Mutants of an antibody Fv against a putative NADH dehydrogenase

The target was a putative NADH dehydrogenase from Actinomycetota: MSEPTSEEAPERMTIVAWSGDLDKMWPTLILGSTGAAYGMRTTIFFTFWGLFPLVRDDVRITGKNTMTKALAGMNRPGISHMKLSKLQMAGAGPWMMKKLARDDKVTDPKELLDMCLELDVNLWPCEMTMEMLGLRQDQLIDGVGTPVGAATALSEMSKSQINLFI

The starting Fv, numbered sequentially along each chain, was: VH: EVQLVQSGAEVKKPGASVKVSCKASGYISNAPRAHWVRQAPGQGLEWIGGIPPLAGKKYYRRKFQGRVTMTADTSTSTVYMELSSLRSEDTAVYYCARESKDKGPQMYLIDYWGQGTLVTVSS VL: DVQVTQSPSSLSASVGDRVTITCRSSQSYRELRRKADYSWYLHKPGKAPQLLIYDDTRRASGVPDRFSGSGSGTDFTLTISSLQPEDFATYYCLQELNMDYTFGQGTKVEIK

Co-folded model of the target and the binder:
């Protein structure tokens, strides 16, 4: 039995992660880490609220703009602060989902993010989102790339066999 | 910052096999792929194949499929290329190369090269 | 398999000249519904190849800004804006598509 040729197998995967919701970021990181573990060049372009899990948990956004501070206050940055898109229940939903994962020894999003870093998944923060929210590179976790624009993301997508918007 | 040191020159008869090693010093990253490239006398560069040093799919140029095997020993940071059923046309300098990842934009590039290993196949 | 053709195969130039080398693939984006990734290497006898350009247009670390890469569709170009004595070498383009790497045949740049 011969292996498939390089023309038949996926080589690159790009995921646009625009939501910071726990139930959307979790599958994003699962696919990202799994693709990299199978040897694919994997890129996740984090834009809009999807960027917030890359912000350090201890960061408070203190930009010059009252609107920026209000938006950040309404949606707290950091991977440990993600909300569910459904069943939020004032925090009980995310807590139960994380507890269920722990009890079944399912890898949680922080662990999956660490795996992505270990497997050299490209973690691309959106330049426009960082400018709009007054975020700096040093407020992001270690191992995140320098900010990129949509043109760079689209160029990578045009070279990828698998493109997902989550 | 990564240096790649290849095994020494080899002389082989047609039909034999050769195994060339490539050891990375100072290498710490888990993900960069390794590649093998050769240059026959008077000719250009020719890609043979590549492997991830960890788990993952191996890729061989169709011309070499069935004759080439690439392996890695991550505990010693060494990759190997074995080419079997050698022919006189396989006489070439064989280079190993390793990818790096540009830390800024996080893009892969084939950046580190070994010194080359001359393999001579003569009857 | 993909064929990658460089033009010209050789050229003679003087220090200070602008040099342009073109790389063209036998397969197009429309045929494969994906773009290939292009890089450029400099190779001198007795030395390992040296990366100049990766990801179509990006200069590798330490590469002077007289080197630039550009391209569209199936044609990609390396330009040396003002040739220096250390630039006389053989240049190769490298196409990557689906983890399948194809070198062009090379372009020898010689001193006039």
């Amino acid at each position: 039995m011969s292996e498939p040729t390089s023309e038949e197998a996926p080589e690159r995967m790009t995921i646009v992660a625009w939501s910071g919701d726990l139930d959307k970021m979790w599958p994003t990181l699962i696919l990202g880490s799994t693709g990299a573990a199978y040897g694919m060049r994997t890129t996740i372009f984090f834009t809009f609220w999807g960027l917030f899990p890359l912000v350090r948990d201890d960061v408070r956004i203190t930009g010059k703009n009252t609107m920026t501070k209000a938006l950040a206050g309404m949606n707290r940055p950091g991977i440990s602060h993600m909300k569910l898109s459904k069943l939020q229940m004032a925090g009980a939903g995310p807590w139960m989902m994380k507890k269920l994962a722990r009890d079944d020894k399912v890898t949680d999003p922080k662990e999956l993010l660490d795996m992505c870093l270990e497997l050299d998944v490209n973690l691309w923060p959106c330049e426009m989102t960082m400018e709009m929210l007054g975020l700096r590179q040093d407020q992001l976790i270690d191992g995140v790339g320098t900010p990129v624009g949509a043109a760079t993301a689209l160029s990578e997508m045009s070279k990828s066999q698998i493109n997902l918007f989550i | 910052e990564v240096q790649l040191v290849q095994s020494g020159a080899e002389v082989k008869k047609p039909g034999a096999s050769v195994k060339v090693s490539c050891k990375a010093s100072g290498y710490i990253s888990n993900a960069p792929r390794a590649h093998w490239v050769r240059q026959a006398p008077g000719q250009g560069l020719e890609w043979i194949g590549g492997i991830p040093p960890l788990a993952g799919k191996k890729y061989y140029r169709r011309k070499f499929q069935g004759r080439v095997t690439m392996t890695a020993d991550t505990s010693t940071s060494t990759v190997y290329m074995e080419l079997s059923s050698l022919r006189s046309e396989d006489t070439a300098v064989y280079y190993c190369a390793r990818e790096s990842k540009d830390k800024g934009p996080q893009m892969y590039l084939i950046d580190y090269w070994g010194q080359g290993t001359l393999v001579t196949v003569s009857s | 398999d993909v064929q990658v053709t460089q033009s010209p195969s050789s050229l003679s130039a003087s220090v200070g000249d602008r040099v342009t080398i073109t790389c063209r693939s036998s397969q197009s984006y429309r045929e494969l519904r994906r773009k290939a990734d292009y890089s450029w290497y400099l190779h001198k006898p007795g030395k390992a190849p040296q990366l100049l350009i990766y990801d179509d247009t990006r200069r590798a670390s330490g590469v002077p800004d007289r080197f630039s890469g550009s391209g569209s569709g199936t044609d990609f170009t390396l330009t040396i804006s003002s040739l220096q004595p250390e630039d006389f070498a053989t240049y190769y383009c490298l196409q990557e598509l689906n983890m399948d790497y194809t070198f062009g045949q090379g372009t020898k740049v010689e001193i006039k």

None of these binders was made or assayed, and all structures and binding effects are predictions.

The first mutant was H:R33F/H:K101N (H: and L: mark the binder's heavy and light chains; target residues have no prefix). H:Arg33 had hydrogen-bonded to the Gly39 backbone near Arg41, and H:Lys101 to Asn122 and the backbones of Asp120 and Val121. The prediction was a worse binder. No reliable pose emerged, and the two effects could not be separated.

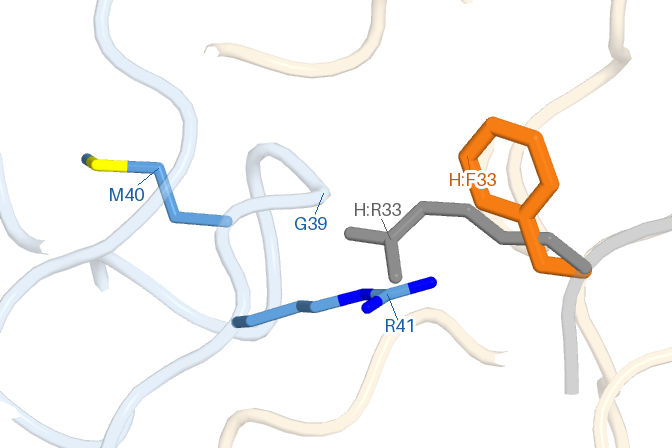
H:R33F is overlaid on the starting pose near Gly39 and Arg41, with the old side chain gray, the new one orange and target residues blue. These views use one predicted model apiece and draw its polar contacts as dashes; only those that persist from model to model count as bonds in the text.

H:K101R altered only the lysine that bonded to Asp120, Val121 and Asn122. The change was predicted to hurt binding. The arginine's contacts were uncertain, but the result suggested that lysine's shape mattered beyond its charge.

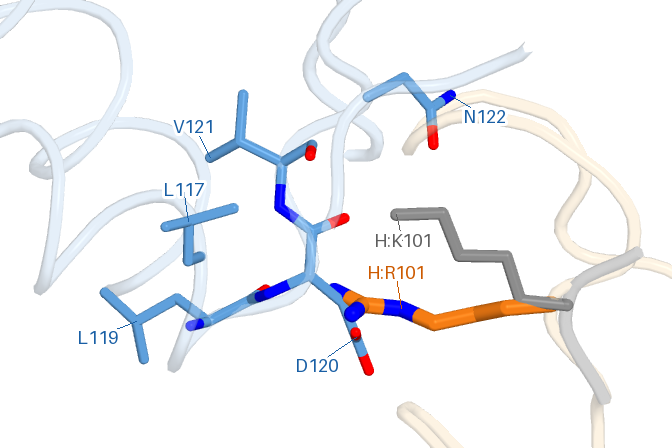
H:K101R is overlaid on the starting pose near Asp120, Val121 and Asn122.

H:A31V/L:D56E enlarged an alanine resting against Asp120 and an aspartate paired with Lys159. Modelled with the target, this mutant was seemingly a weaker binder. Crowding at either site was possible, though the pose was too uncertain to show it.

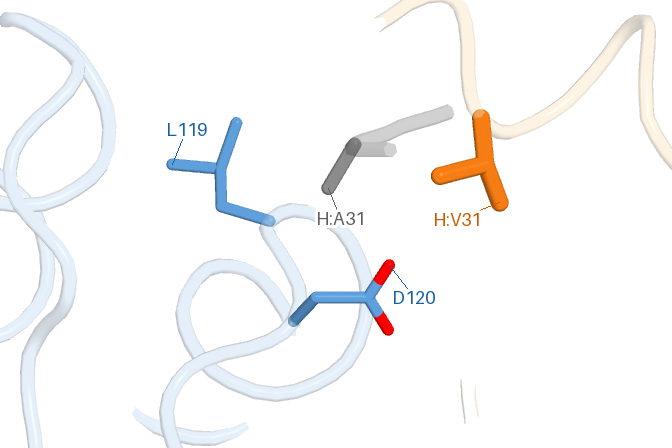
H:A31V is placed on the starting pose beside Leu119 and Asp120.

L:D37R/L:D100A replaced L:Asp37, which formed salt bridges with Arg12 and Lys159, and L:Asp100, which had no persistent target contact. The computed result was that binding deteriorated. The new contacts were unresolved, but an arginine between those basic residues could plausibly have been repelled.

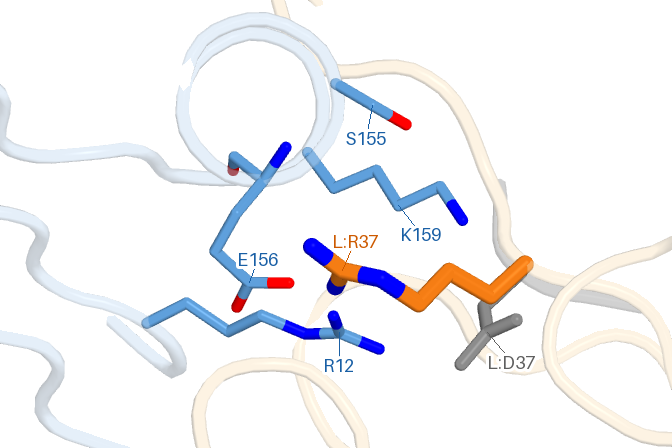
L:D37R is placed on the starting pose near Arg12 and Lys159.

H:P32N replaced a CDR-H1 proline that only grazed Asp120. Predicted binding improved greatly over the starting design, and this mutant became the current lead. H:Asn32 merely brushed Arg41, while the pose shifted and H:Arg33, H:Tyr108 and L:Tyr101 lost their hydrogen bonds to Gly39, Asp120 and Arg41, respectively. These contacts did not explain the gain; removing proline's backbone constraint may have let the loop settle differently.

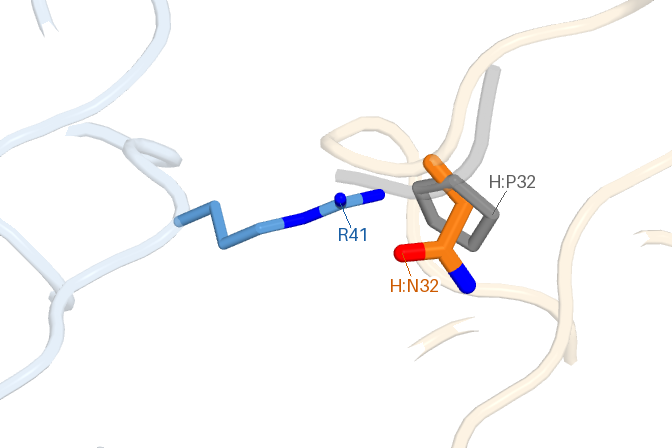
H:P32N is shown near Arg41, with the previous binder laid onto the new pose.

H:E99K reversed the charge of a CDR-H3 glutamate that formed a salt bridge with Arg41. The prediction was a far worse binder. No dependable pose was obtained, but exchanging attraction to Arg41 for repulsion was the likely cause.

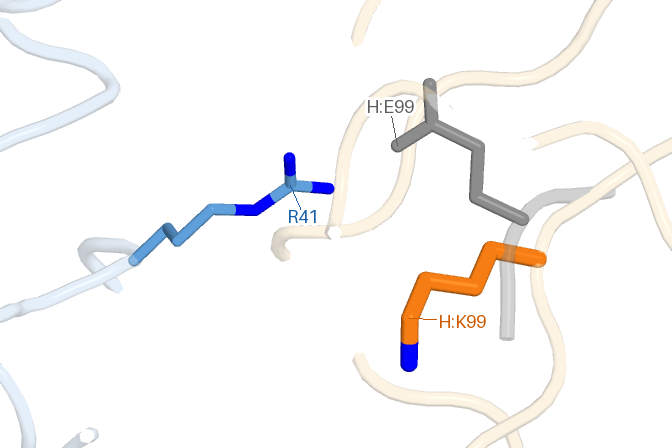
H:E99K is superimposed on the lead's pose beside Arg41.

H:N32Y replaced the asparagine that lightly touched Arg41. The change was predicted to hurt binding severely. The tyrosine could not be placed reliably. Removing proline was apparently not enough, and the position may suit a small polar side chain better than a bulky ring.

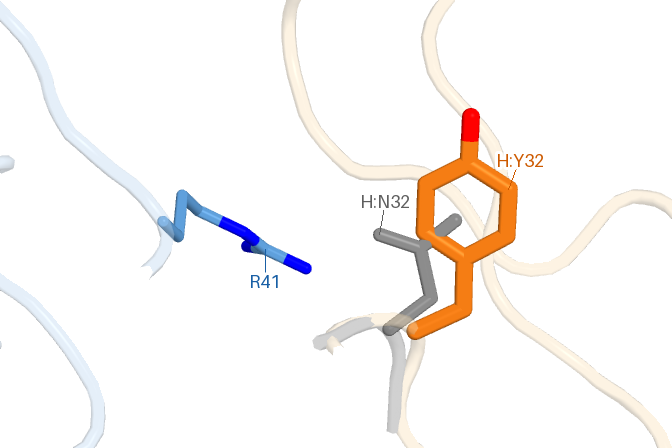
H:N32Y is superimposed on the lead's pose near Arg41.

H:R33F/L:R34G removed H:Arg33, now paired with Glu11, and L:Arg34, which grazed Ser158. In the model, this mutant appeared a much weaker binder. Its pose was uncertain, and although losing the Glu11 salt bridge may have contributed, neither mutation was tried alone.

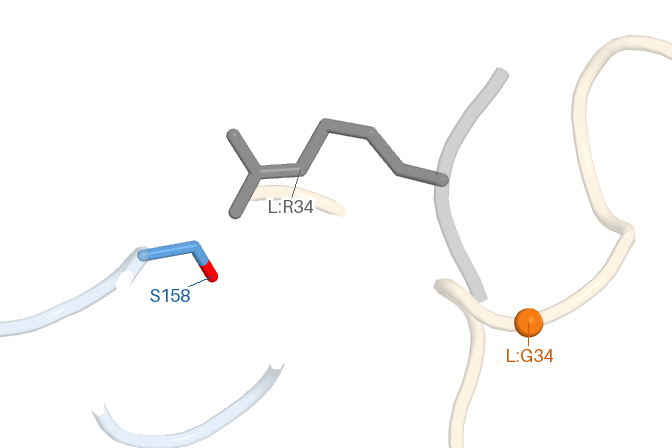
L:R34G is overlaid on the lead's pose near Ser158.

H:Y108N shortened a CDR-H3 tyrosine that lay against Arg41. The computed result was that binding deteriorated sharply. No new contacts could be assigned, but asparagine probably could not replace the broad aromatic face offered to the arginine.

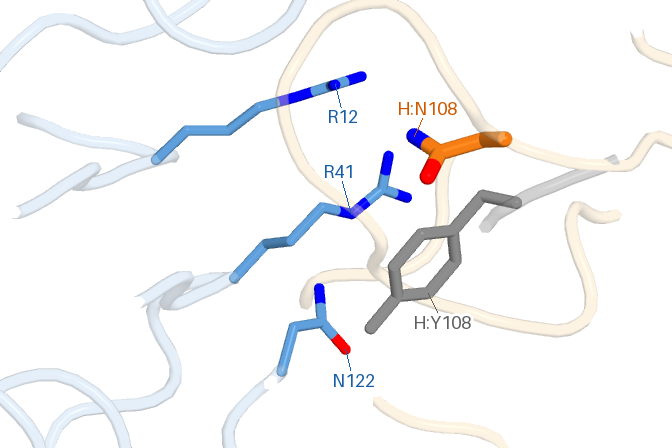
H:Y108N is overlaid on the lead's pose near Arg12, Arg41 and Asn122.

H:P105T/L:N98G changed a CDR-H3 proline that skimmed Trp124 and Thr146 and a CDR-L3 asparagine without lasting target contact. Predicted binding improved over the current lead, and both mutations were carried forward. H:Thr105 kept the same faint contacts, and L:Gly98 brushed Glu11. The pose shifted, bringing H:Gln106 against Trp124, but also H:Arg33 near Arg12 and L:Lys35 near Lys159, both like-charge pairings. Greater backbone freedom in either loop may have improved the fit.

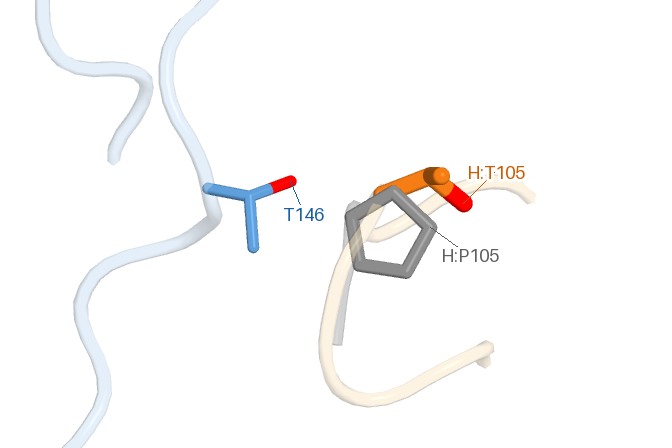
H:P105T is shown beside Thr146.

H:P52L/H:Q106I replaced a CDR-H2 proline lacking stable target contact and a CDR-H3 glutamine nestled against Asn122, Trp124 and Gly145. That glutamine's side chain hydrogen-bonded to the Leu123 and Gly143 backbones, and its backbone to Asn122. The prediction was a far worse binder. H:Leu52 met Gly39, and H:Lys57 and H:Tyr108 gained hydrogen bonds to Tyr38 and Asp120, respectively. H:Ile106 kept the packing but lost the glutamine's hydrogen bonds, a plausible cause, although a cost from the leucine could not be excluded.

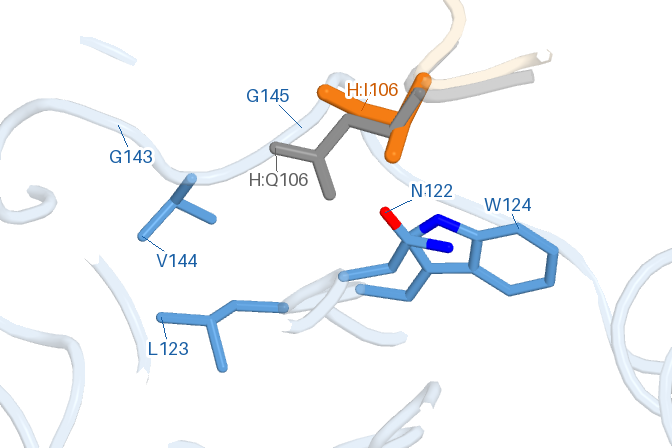
H:Q106I is shown among Asn122, Leu123, Trp124, Gly143 and Gly145.

L:D55S removed a CDR-L2 carboxylate that paired with Lys159. The change was predicted to be about neutral for binding and was not retained. L:Ser55 made no consistent contact, and L:Lys35 no longer sat close to Lys159. Reduced repulsion, or the remaining partner L:Asp37, may have made up for the lost salt bridge.

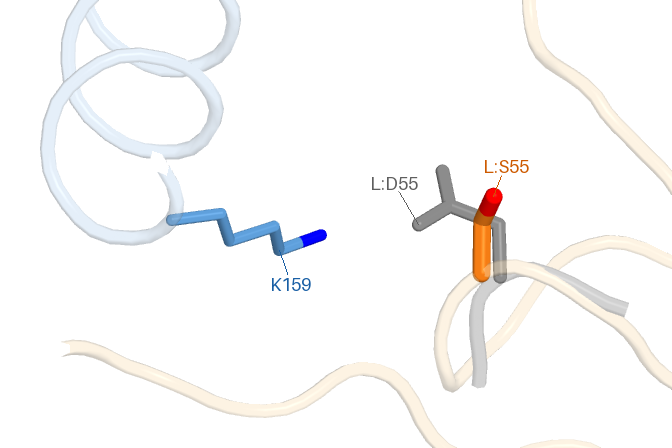
L:D55S is shown with Lys159.

L:D37N neutralized the CDR-L1 aspartate that lay against Lys159 and formed a salt bridge with it. Modelled in the complex, the mutant seemed little different as a binder, and the lead was unchanged. L:Asn37 kept the packing and hydrogen-bonded to Lys159, which apparently sufficed with L:Asp55 present. Elsewhere, L:Lys35 exchanged its proximity to the Lys159 charge for a hydrogen bond to Ser155, and the H:Gln106 backbone lost its bond to Asn122.

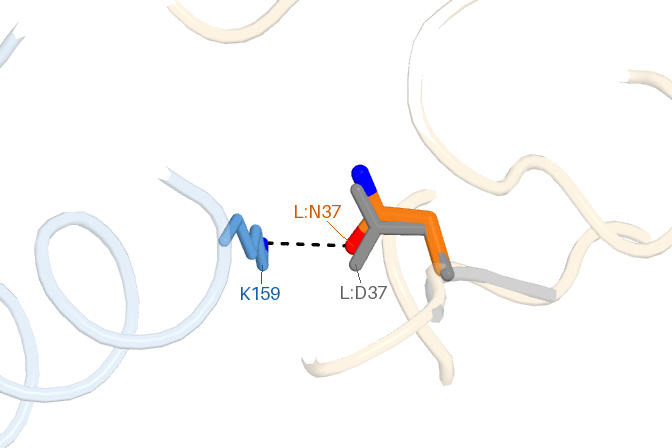
L:D37N is shown beside Lys159.

H:P52V put valine in place of the CDR-H2 proline that had no stable target contact. Predicted binding improved, and this mutant became the current lead. H:Val52 only grazed Gly39, but H:Leu54 now rested on Leu119 and H:Ser29 hydrogen-bonded to Asp120. L:Lys35 and H:Gln106 changed as they had in the neutral L:D37N mutant, so better seating of CDR-H1 and CDR-H2 was the likelier explanation.

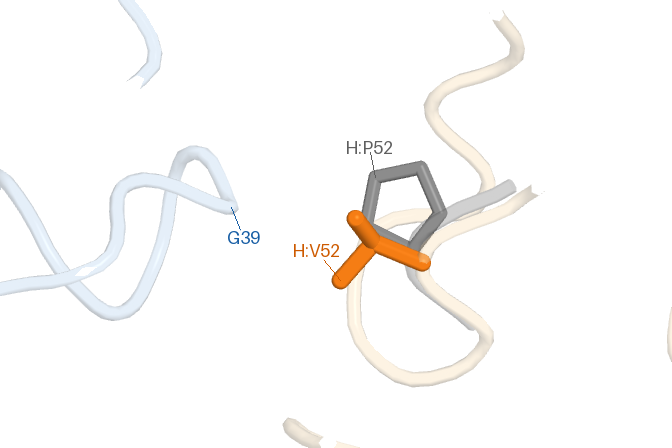
H:P52V is shown near Gly39.

H:G104T/L:E96D altered a glycine whose backbone hydrogen-bonded to Thr146 and a glutamate that bridged Arg12 and Arg41. Predicted binding deteriorated versus the current lead. H:Thr104 still bonded to Thr146 but lost the backbone-to-backbone pairing, and L:Asp96 held neither arginine. H:Arg33 and H:Lys57 gained packing, L:Arg34 moved from Gln161 onto Lys159, and L:Lys35 lost its bond to Ser155. Either the shorter acid or the disturbed backbone pairing could have been responsible.

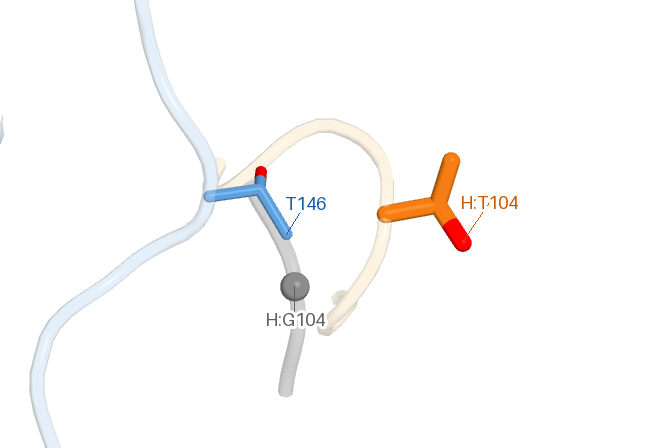
H:G104T is shown with Thr146.

H:R33Q/L:E96Q neutralized H:Arg33, which paired with Glu11 close to Arg12 and Arg41, and L:Glu96, which formed salt bridges with both arginines. The prediction was a worse binder. H:Gln33 barely reached Arg41, and L:Gln96 only brushed Arg12 and Arg41. The lost salt bridges probably outweighed any relief of repulsion, though each mutation's share was unknown.

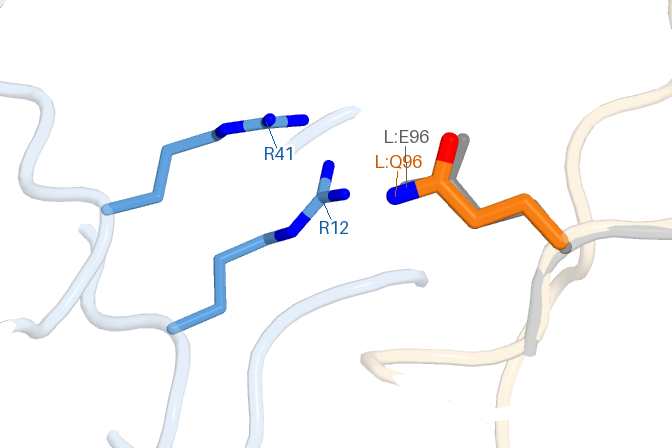
L:E96Q is shown with Arg12 and Arg41.

The best design overall, H:P32N/H:P52V/H:P105T/L:N98G, was predicted to bind far better than the starting Fv: VH: EVQLVQSGAEVKKPGASVKVSCKASGYISNANRAHWVRQAPGQGLEWIGGIVPLAGKKYYRRKFQGRVTMTADTSTSTVYMELSSLRSEDTAVYYCARESKDKGTQMYLIDYWGQGTLVTVSS VL: DVQVTQSPSSLSASVGDRVTITCRSSQSYRELRRKADYSWYLHKPGKAPQLLIYDDTRRASGVPDRFSGSGSGTDFTLTISSLQPEDFATYYCLQELGMDYTFGQGTKVEIK

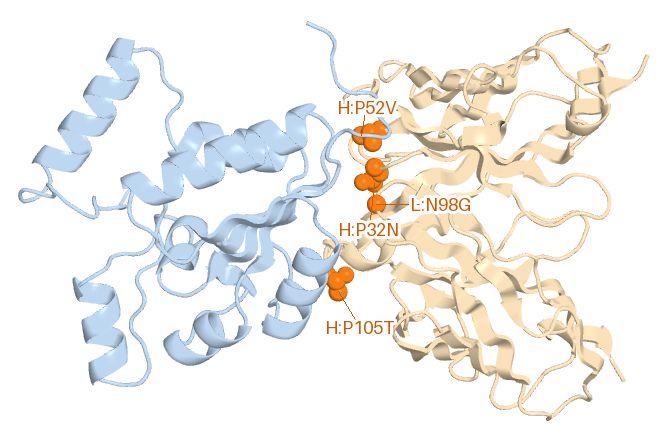
The final complex is shown with the target pale blue, the binder pale orange and side chains that differ from the start as orange spheres.

The predictions favored a binder that met the target's Arg41 and Arg12 with glutamates at H:99 and L:96 and laid an aromatic ring against Arg41 at H:108. They preferred lysine to arginine at H:101, beside Asp120 and Asn122. They also supported arginine at H:33 for Glu11, glycine at H:104 for pairing with Thr146, and glutamine at H:106 for the Leu123 and Gly143 backbones, although this evidence, like that for L:96, came only from double mutants. Near Lys159, either L:Asp37 or L:Asp55 could individually give way to a neutral polar residue.

The predicted gains came from loop positions with little direct contact: asparagine at H:32, valine at H:52, and threonine at H:105 together with glycine at L:98. Each of these steps removed a proline, suggesting that loop shape governed how well neighboring residues engaged. The predictions favored avoiding a bulky ring at H:32, new positive charges facing the target's basic residues, and side chains too short or too nonpolar to keep the central salt bridges and hydrogen bonds.